User: The target is a bacterial DUF4426 domain-containing protein: MKNLLNSLAKILIFSALSFTFISQSASAENVLETPDYIIHYNAFNSTAIDATAAKQNNLIRSKYTGMLNIAVFKKQADDSTVPVKSINRGTVENLLRQQQSLTFKTIVEGSAKNRAIYYIASFRFADEEQMNFAIELQPDPNQAPIKLTLTQVFYVQ

The starting design is a 66-residue minibinder: RKKQAKQIEKQFQSFFEYFEKKGKKGGKVGGPEYRFFKLFFKLLGKNNKFYPEEIKKILKKLKKKK

The two are predicted to dock like this:
Amino acid sequence: MKNLLNSLAKILIFSALSFTFISQSASAENVLETPDYIIHYNAFNSTAIDATAAKQNNLIRSKYTGMLNIAVFKKQADDSTVPVKSINRGTVENLLRQQQSLTFKTIVEGSAKNRAIYYIASFRFADEEQMNFAIELQPDPNQAPIKLTLTQVFYVQ
Amino acid sequence: RKKQAKQIEKQFQSFFEYFEKKGKKGGKVGGPEYRFFKLFFKLLGKNNKFYPEEIKKILKKLKKKK
């Protein structure tokens, strides 16, 4: 019987409570900038996607399905950016801590000279449900992942 | 539908404000981030009810800068 394994659990629970004591106002910021990267992101209902475009990209449109969009750009020396691929992992959870793993679909459009690369992941939500995202983006496998969080309420349409 | 439309409008405004703040290449037509913005919002469709008229004006203004 592992009765004292709970000592570390008590510390972890205390740390989790420190995350929850903040009365936070979620500002809808749709860009994250790091020293080497610019990340554009947004989340929306899948019903906002054009039906033809959804079929062409194998995206499911449903009133209970939401989507998270992410595009990663690497900063260049001349103050420009270039789109880059990234290994993306993440979860989304509601206020009851019901968690879903996110699987990101890669969408590549345009020619090699004018390419766009972005990622869409789908998730389920209930009407008026607040969803908390915890995302790790790794555009460089030799560096630590970039952490991205957001909170958003979704409405059934 | 109004709450979802307001969220999408806010997202468009956030993207546009970023391009205006980050300088000429970030806000110029033909730049890689602007190209992503155009292609992503093409996914939402021109006649999508979540593509408000104010965003159409912003896109038109960006084309006029060059």

Where does it sit?

Reply: Its first two helices lie across target strands carrying H40, N42, F44 and F73, and the loop after the second helix lies near target A48 to D50. All structures and binding outcomes here are computed, not measured.

User: What does F37Y/G45K do in the first round?

Reply: It is predicted to strengthen binding. In the second helix, F37 has no steady contact, whereas Y37 packs against target H40 and hydrogen-bonds to it. In the following loop, G45 only grazes target D50, while K45 hydrogen-bonds to the backbones of target T47 and A48, despite the like charge of target R61 nearby. Either edit could be responsible, and both carry forward.

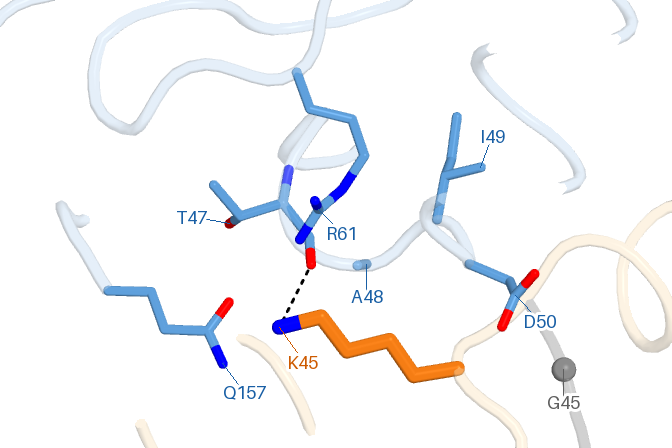
G45K near target T47, A48, D50 and R61, with the old binder overlaid on the new pose, the old side chain gray, the new one orange and target residues blue. In every panel, a dashed line is a polar contact in that particular model; the text counts only contacts that most of the models share.

User: And Y18W, in the first helix?

Reply: The calculation favors it, so it joins the best design so far. Like the tyrosine, W18 rests on target V31, I38 and H40. Its larger ring probably covers this partly hydrophobic patch more fully, though contacts also shift elsewhere, including new hydrogen bonds from binder Q4.

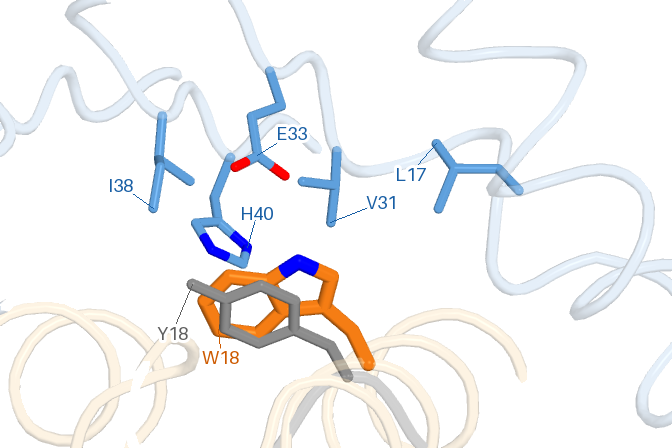
Y18W beside target V31, I38 and H40.

User: How about Q4P/R35N/F40L?

Reply: This is expected to be a much weaker binder than the best design so far. Proline, early in the first helix, loses Q4's hydrogen bonds to target T47, Y155 and V156. In the second helix, N35 bonds to target N114 but lacks arginine's link to the target R115 backbone, while L40 still packs on target N42 and F44. The edits' separate effects are unclear.

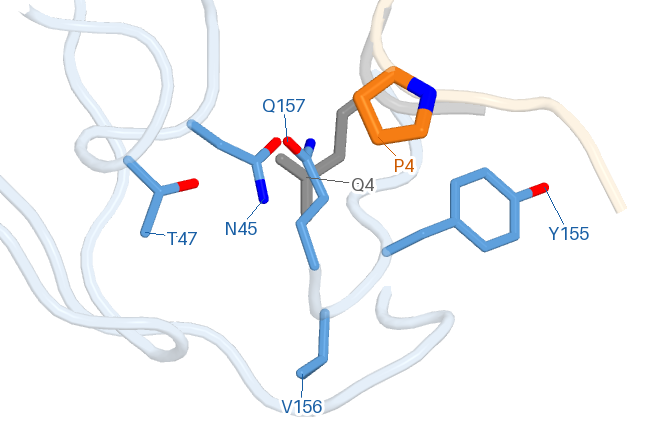
Q4P near target N45, T47, Y155 and Q157.

User: What about V29D/R35N/F40L?

Reply: These edits are predicted to weaken binding. Binder position 29, in a loop, makes no steady contact as either residue. N35 keeps target N114 but loses R115, and L40 retains the phenylalanine's partners. Shorter reach at 35 may contribute, but no edit is isolated.

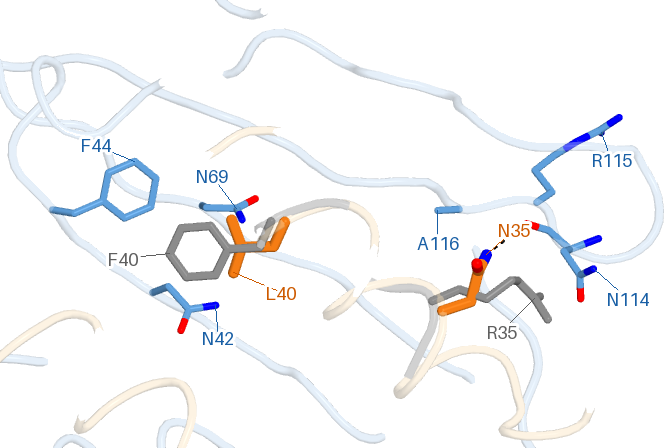
R35N/F40L with target N42, F44, N114 and R115.

User: What happens with R1S/G27A/N47D?

Reply: The result is expected to be a stronger binder and becomes the best design so far. R1 only brushes target Q157, whereas the small S1 packs against it and hydrogen-bonds to its backbone. Binder loop positions 27 and 47 have no steady contacts before or after. Serine offers the most visible explanation, but the others could help by shaping their loops.

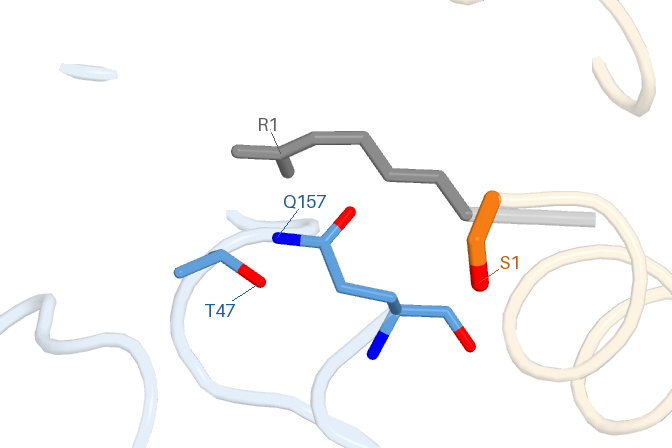
R1S near target T47 and Q157.

User: And R35N/F36L?

Reply: The pair is disfavored by the calculation. N35 hardly reaches target N114, giving up arginine's hydrogen bonds to that loop. Next door in the second helix, F36 packs among target H40, N69, A71, F73 and Y118, and leucine keeps all but N69. Either loss could matter.

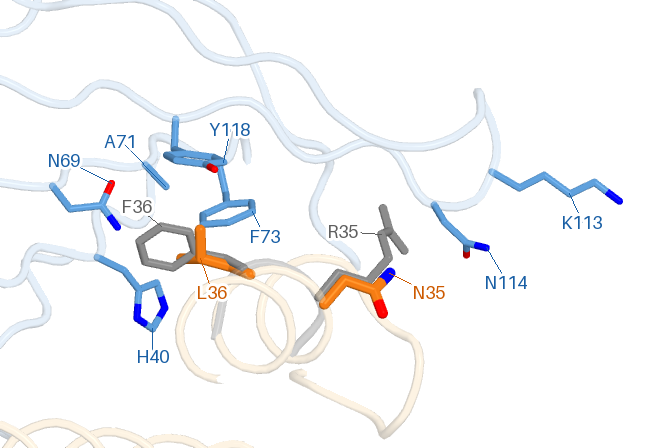
R35N/F36L with target H40, N69, F73, N114 and Y118.

User: What does F36L do alone?

Reply: By itself, it is predicted to weaken binding. The contact with target N69 goes again, as does the packing of binder Y37 on target N42 and binder L43 on target F44. A broad, flat ring probably fills this aromatic-lined site better than leucine and helps seat the helix.

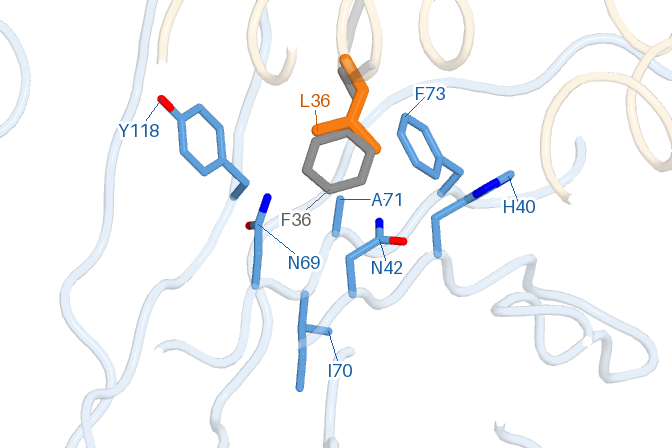
F36L among target H40, N69, A71, F73 and Y118.

User: How does Q4P/E33I fare?

Reply: The calculation strongly disfavors it. In the best design so far, Q4 packs on target N45 and bonds to the target Y155 backbone, while binder E33, in the second helix, packs on target H40 and F73 and bonds to T81. Neither new side chain can hydrogen-bond, which may matter, but the modelled pose is too uncertain to assign new contacts.

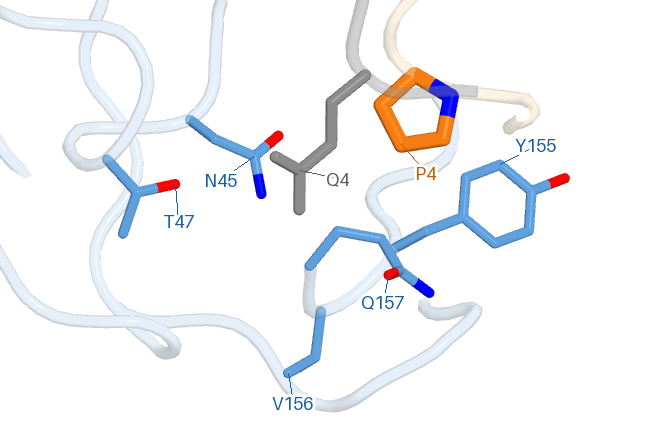
Q4P near target N45, Y155 and Q157.

User: And R35N on its own?

Reply: It is expected to give a weaker binder. R35 packs on target N114 and hydrogen-bonds to the backbones of N114 and R115, whereas N35 holds no steady contact here. Arginine's length and guanidinium group seem suited to this loop. Asparagine sometimes reaches target N114 in other rounds, but never bonds to R115.

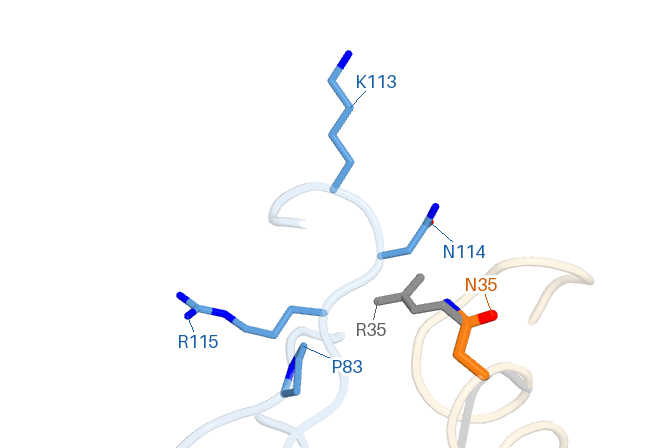
R35N beside target K113, N114 and R115.

User: What about K46L, in the loop after the second helix?

Reply: It is predicted to weaken binding greatly, although neither residue steadily touches the target. Neighboring binder K45 loses its bond to target T47 and its packing on A48, and binder L43 loses target F44. A hydrophobic residue here may disturb the loop, though the contacts don't establish why the effect is so large.

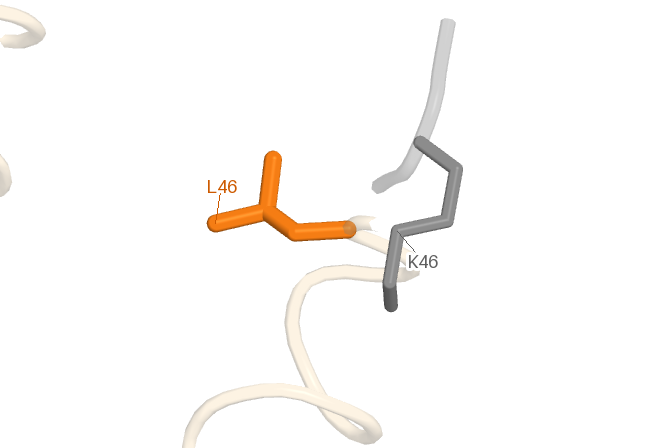
K46L, with no target residue close enough to be drawn.

User: How about F36L/K38R/L62I?

Reply: This combination is disfavored. L36 again misses target N69. Binder positions 38 and 62, in the second and third helices, make no steady contact before or after. F36L is disfavored alone, so it could account for the result.

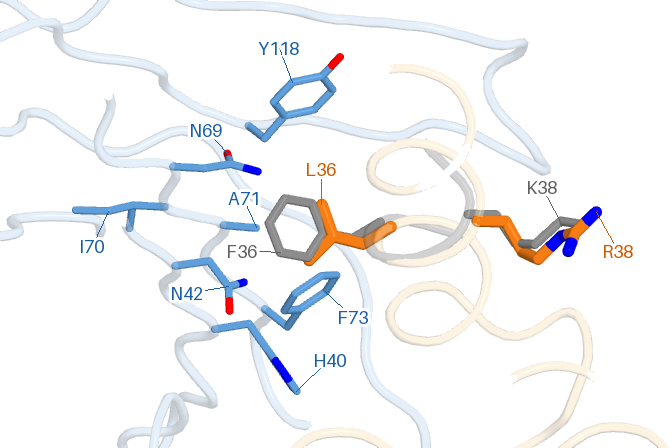
F36L/K38R with target H40, N69, F73 and Y118.

User: What does L44I/K45R do?

Reply: A weaker binder is expected. L44 packs on target A48, while I44 only skims A48 and D50. R45 keeps lysine's hydrogen bonds and adds packing on target D50, but remains near the positive target R61. Binder Y51 also loses its bond to the target A48 backbone. Isoleucine's branching may fit this loop poorly, though the edits aren't separated.

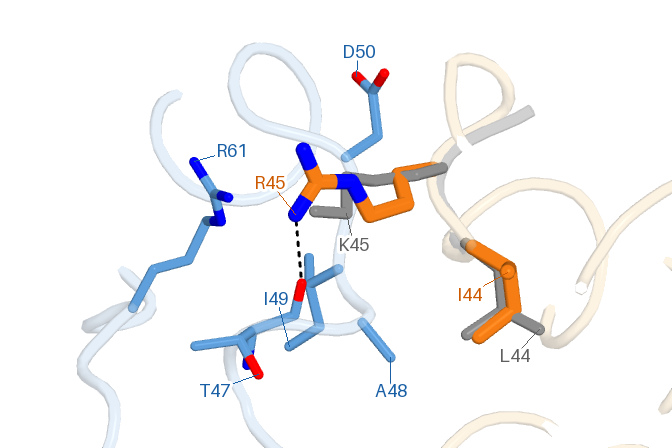
L44I/K45R with target T47, A48, D50 and R61.

User: And F15A/F40L?

Reply: Binding is predicted to weaken sharply. F15, in the first helix, packs on target H40, and alanine loses that contact. L40 still meets target N42 and F44, but binder S1 and Q4 lose their bonds to the target's tail. Trimming both rings plausibly leaves the interface underpacked.

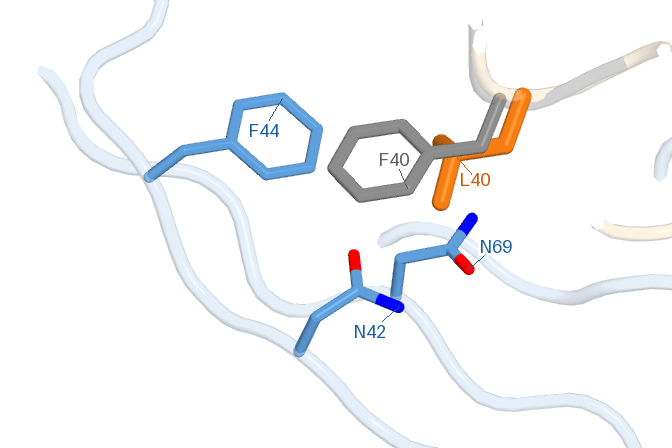
F40L beside target N42, F44 and N69.

User: What about F36L/F40L/K64A?

Reply: It is strongly disfavored by the calculation. L36 loses target N69, and L40 now merely grazes target N42 and N69, without packing on F44. Binder position 64, in the third helix, has no steady contact either way. The drop exceeds that of F36L alone, perhaps because neighboring rings shrink together, though K64A may contribute.

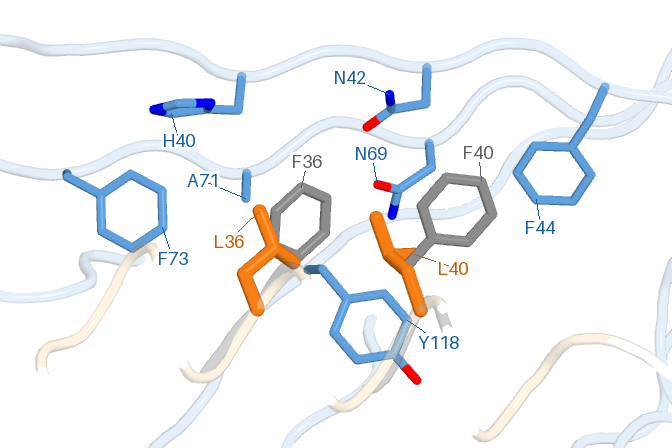
F36L/F40L with target H40, N42, F44, N69 and F73.

User: How does Q4P/R35N do?

Reply: The pair is expected to make a weaker binder. P4 packs on target N45, Y155 and Q157 but loses glutamine's hydrogen bond, and binder S1 lets go of target Q157. N35 keeps only packing on target N114. Since R35N is disfavored alone, proline's share is uncertain.

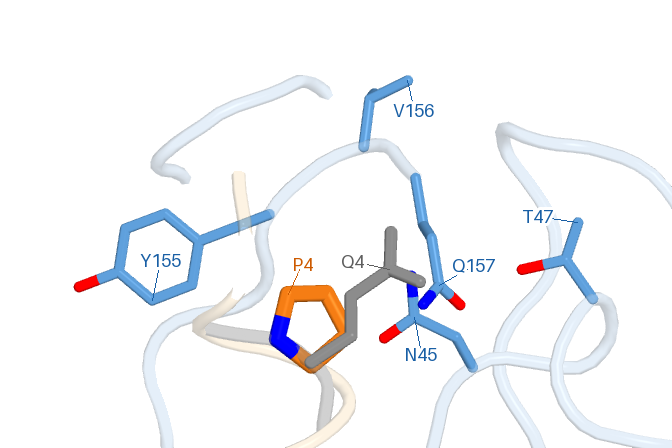
Q4P near target N45, Y155 and Q157.

User: And S14N/E20D/R35N?

Reply: These edits are predicted to weaken binding substantially. In the first helix, S14 lightly touches target E29 and N30, and N14 hydrogen-bonds to both. Binder position 20 makes no steady contact as either acid, and N35 loses the target loop. The contacts don't explain why this fares worse than R35N alone, though aspartate is generally a poorer helix former than glutamate.

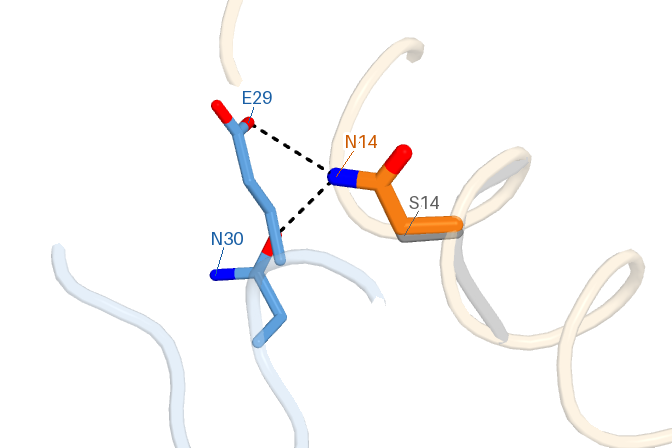
S14N beside target E29 and N30.

User: What about S14N/R35N/F36L?

Reply: The calculation disfavors it. N14 gains packing on target E29 and a bond to N30, but N35 scarcely meets target N114 and L36 misses target N69. Whatever N14 offers, it does not offset two edits that are each disfavored alone.

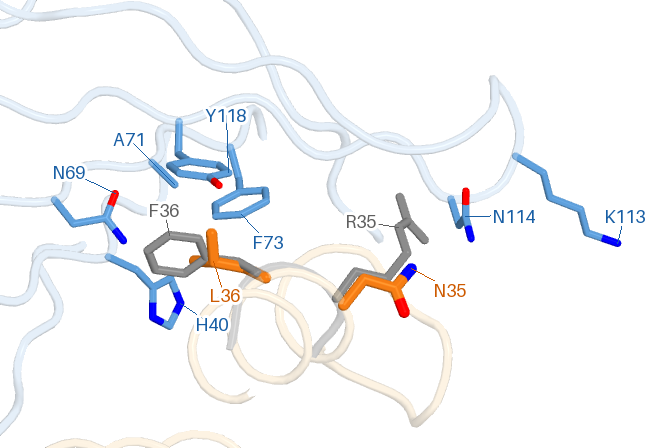
R35N/F36L with target H40, N69, F73, N114 and Y118.

User: What happens with F15I/L39F/F40G?

Reply: This is expected to be a far weaker binder, and the pose shifts. I15 packs on target N30 instead of H40. In the second helix, L39 rests on target E109, whereas F39 reaches target F44, I49, L59, I107 and I120. G40, lacking a side chain, only brushes target N42, F44 and A48. The new hydrophobic contacts apparently cannot make up for the lost rings and altered pose.

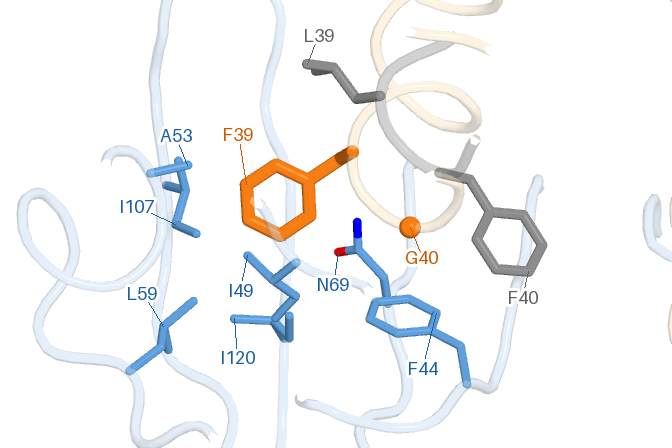
L39F/F40G with target F44, I49, L59, I107 and I120, the old binder overlaid on the new pose.

User: Which design is best overall?

Reply: The one from round five, carrying R1S/Y18W/G27A/F37Y/G45K/N47D. It is predicted to bind far more strongly than the start, with a confidently modelled interface: SKKQAKQIEKQFQSFFEWFEKKGKKGAKVGGPEYRFYKLFFKLLKKDNKFYPEEIKKILKKLKKKK

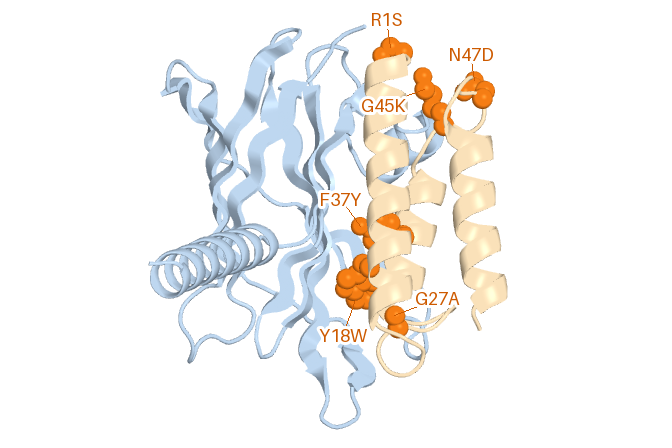
The whole final complex, with the target pale blue, the binder pale orange and side chains that differ from the start as orange spheres.

User: So what does this target want from a binder?

Reply: The predictions favor aromatic side chains across the target's strands. Single edits support tryptophan over tyrosine at binder 18, against target V31, I38 and H40, and phenylalanine over leucine at 36, among target H40, N69, A71, F73 and Y118. Binder F15, Y37 and F40 extend this packing over target H40, N42 and F44, though they are only tested in combinations.

Around that core, the predictions favor hydrogen bonds to the target's backbone. Binder R35 reaches target N114 and R115, and is preferred to the shorter asparagine. With less direct evidence, polar S1 and Q4 hold the target's tail, while binder L44 and K45 settle against target A48.

The calculations argue against shrinking the central rings, shortening R35 or putting leucine at 46, even though that position makes no steady contact. Proline at 4 and isoleucine at 33 appear only in disfavored combinations. New contacts are not enough when the same edits give up existing ones.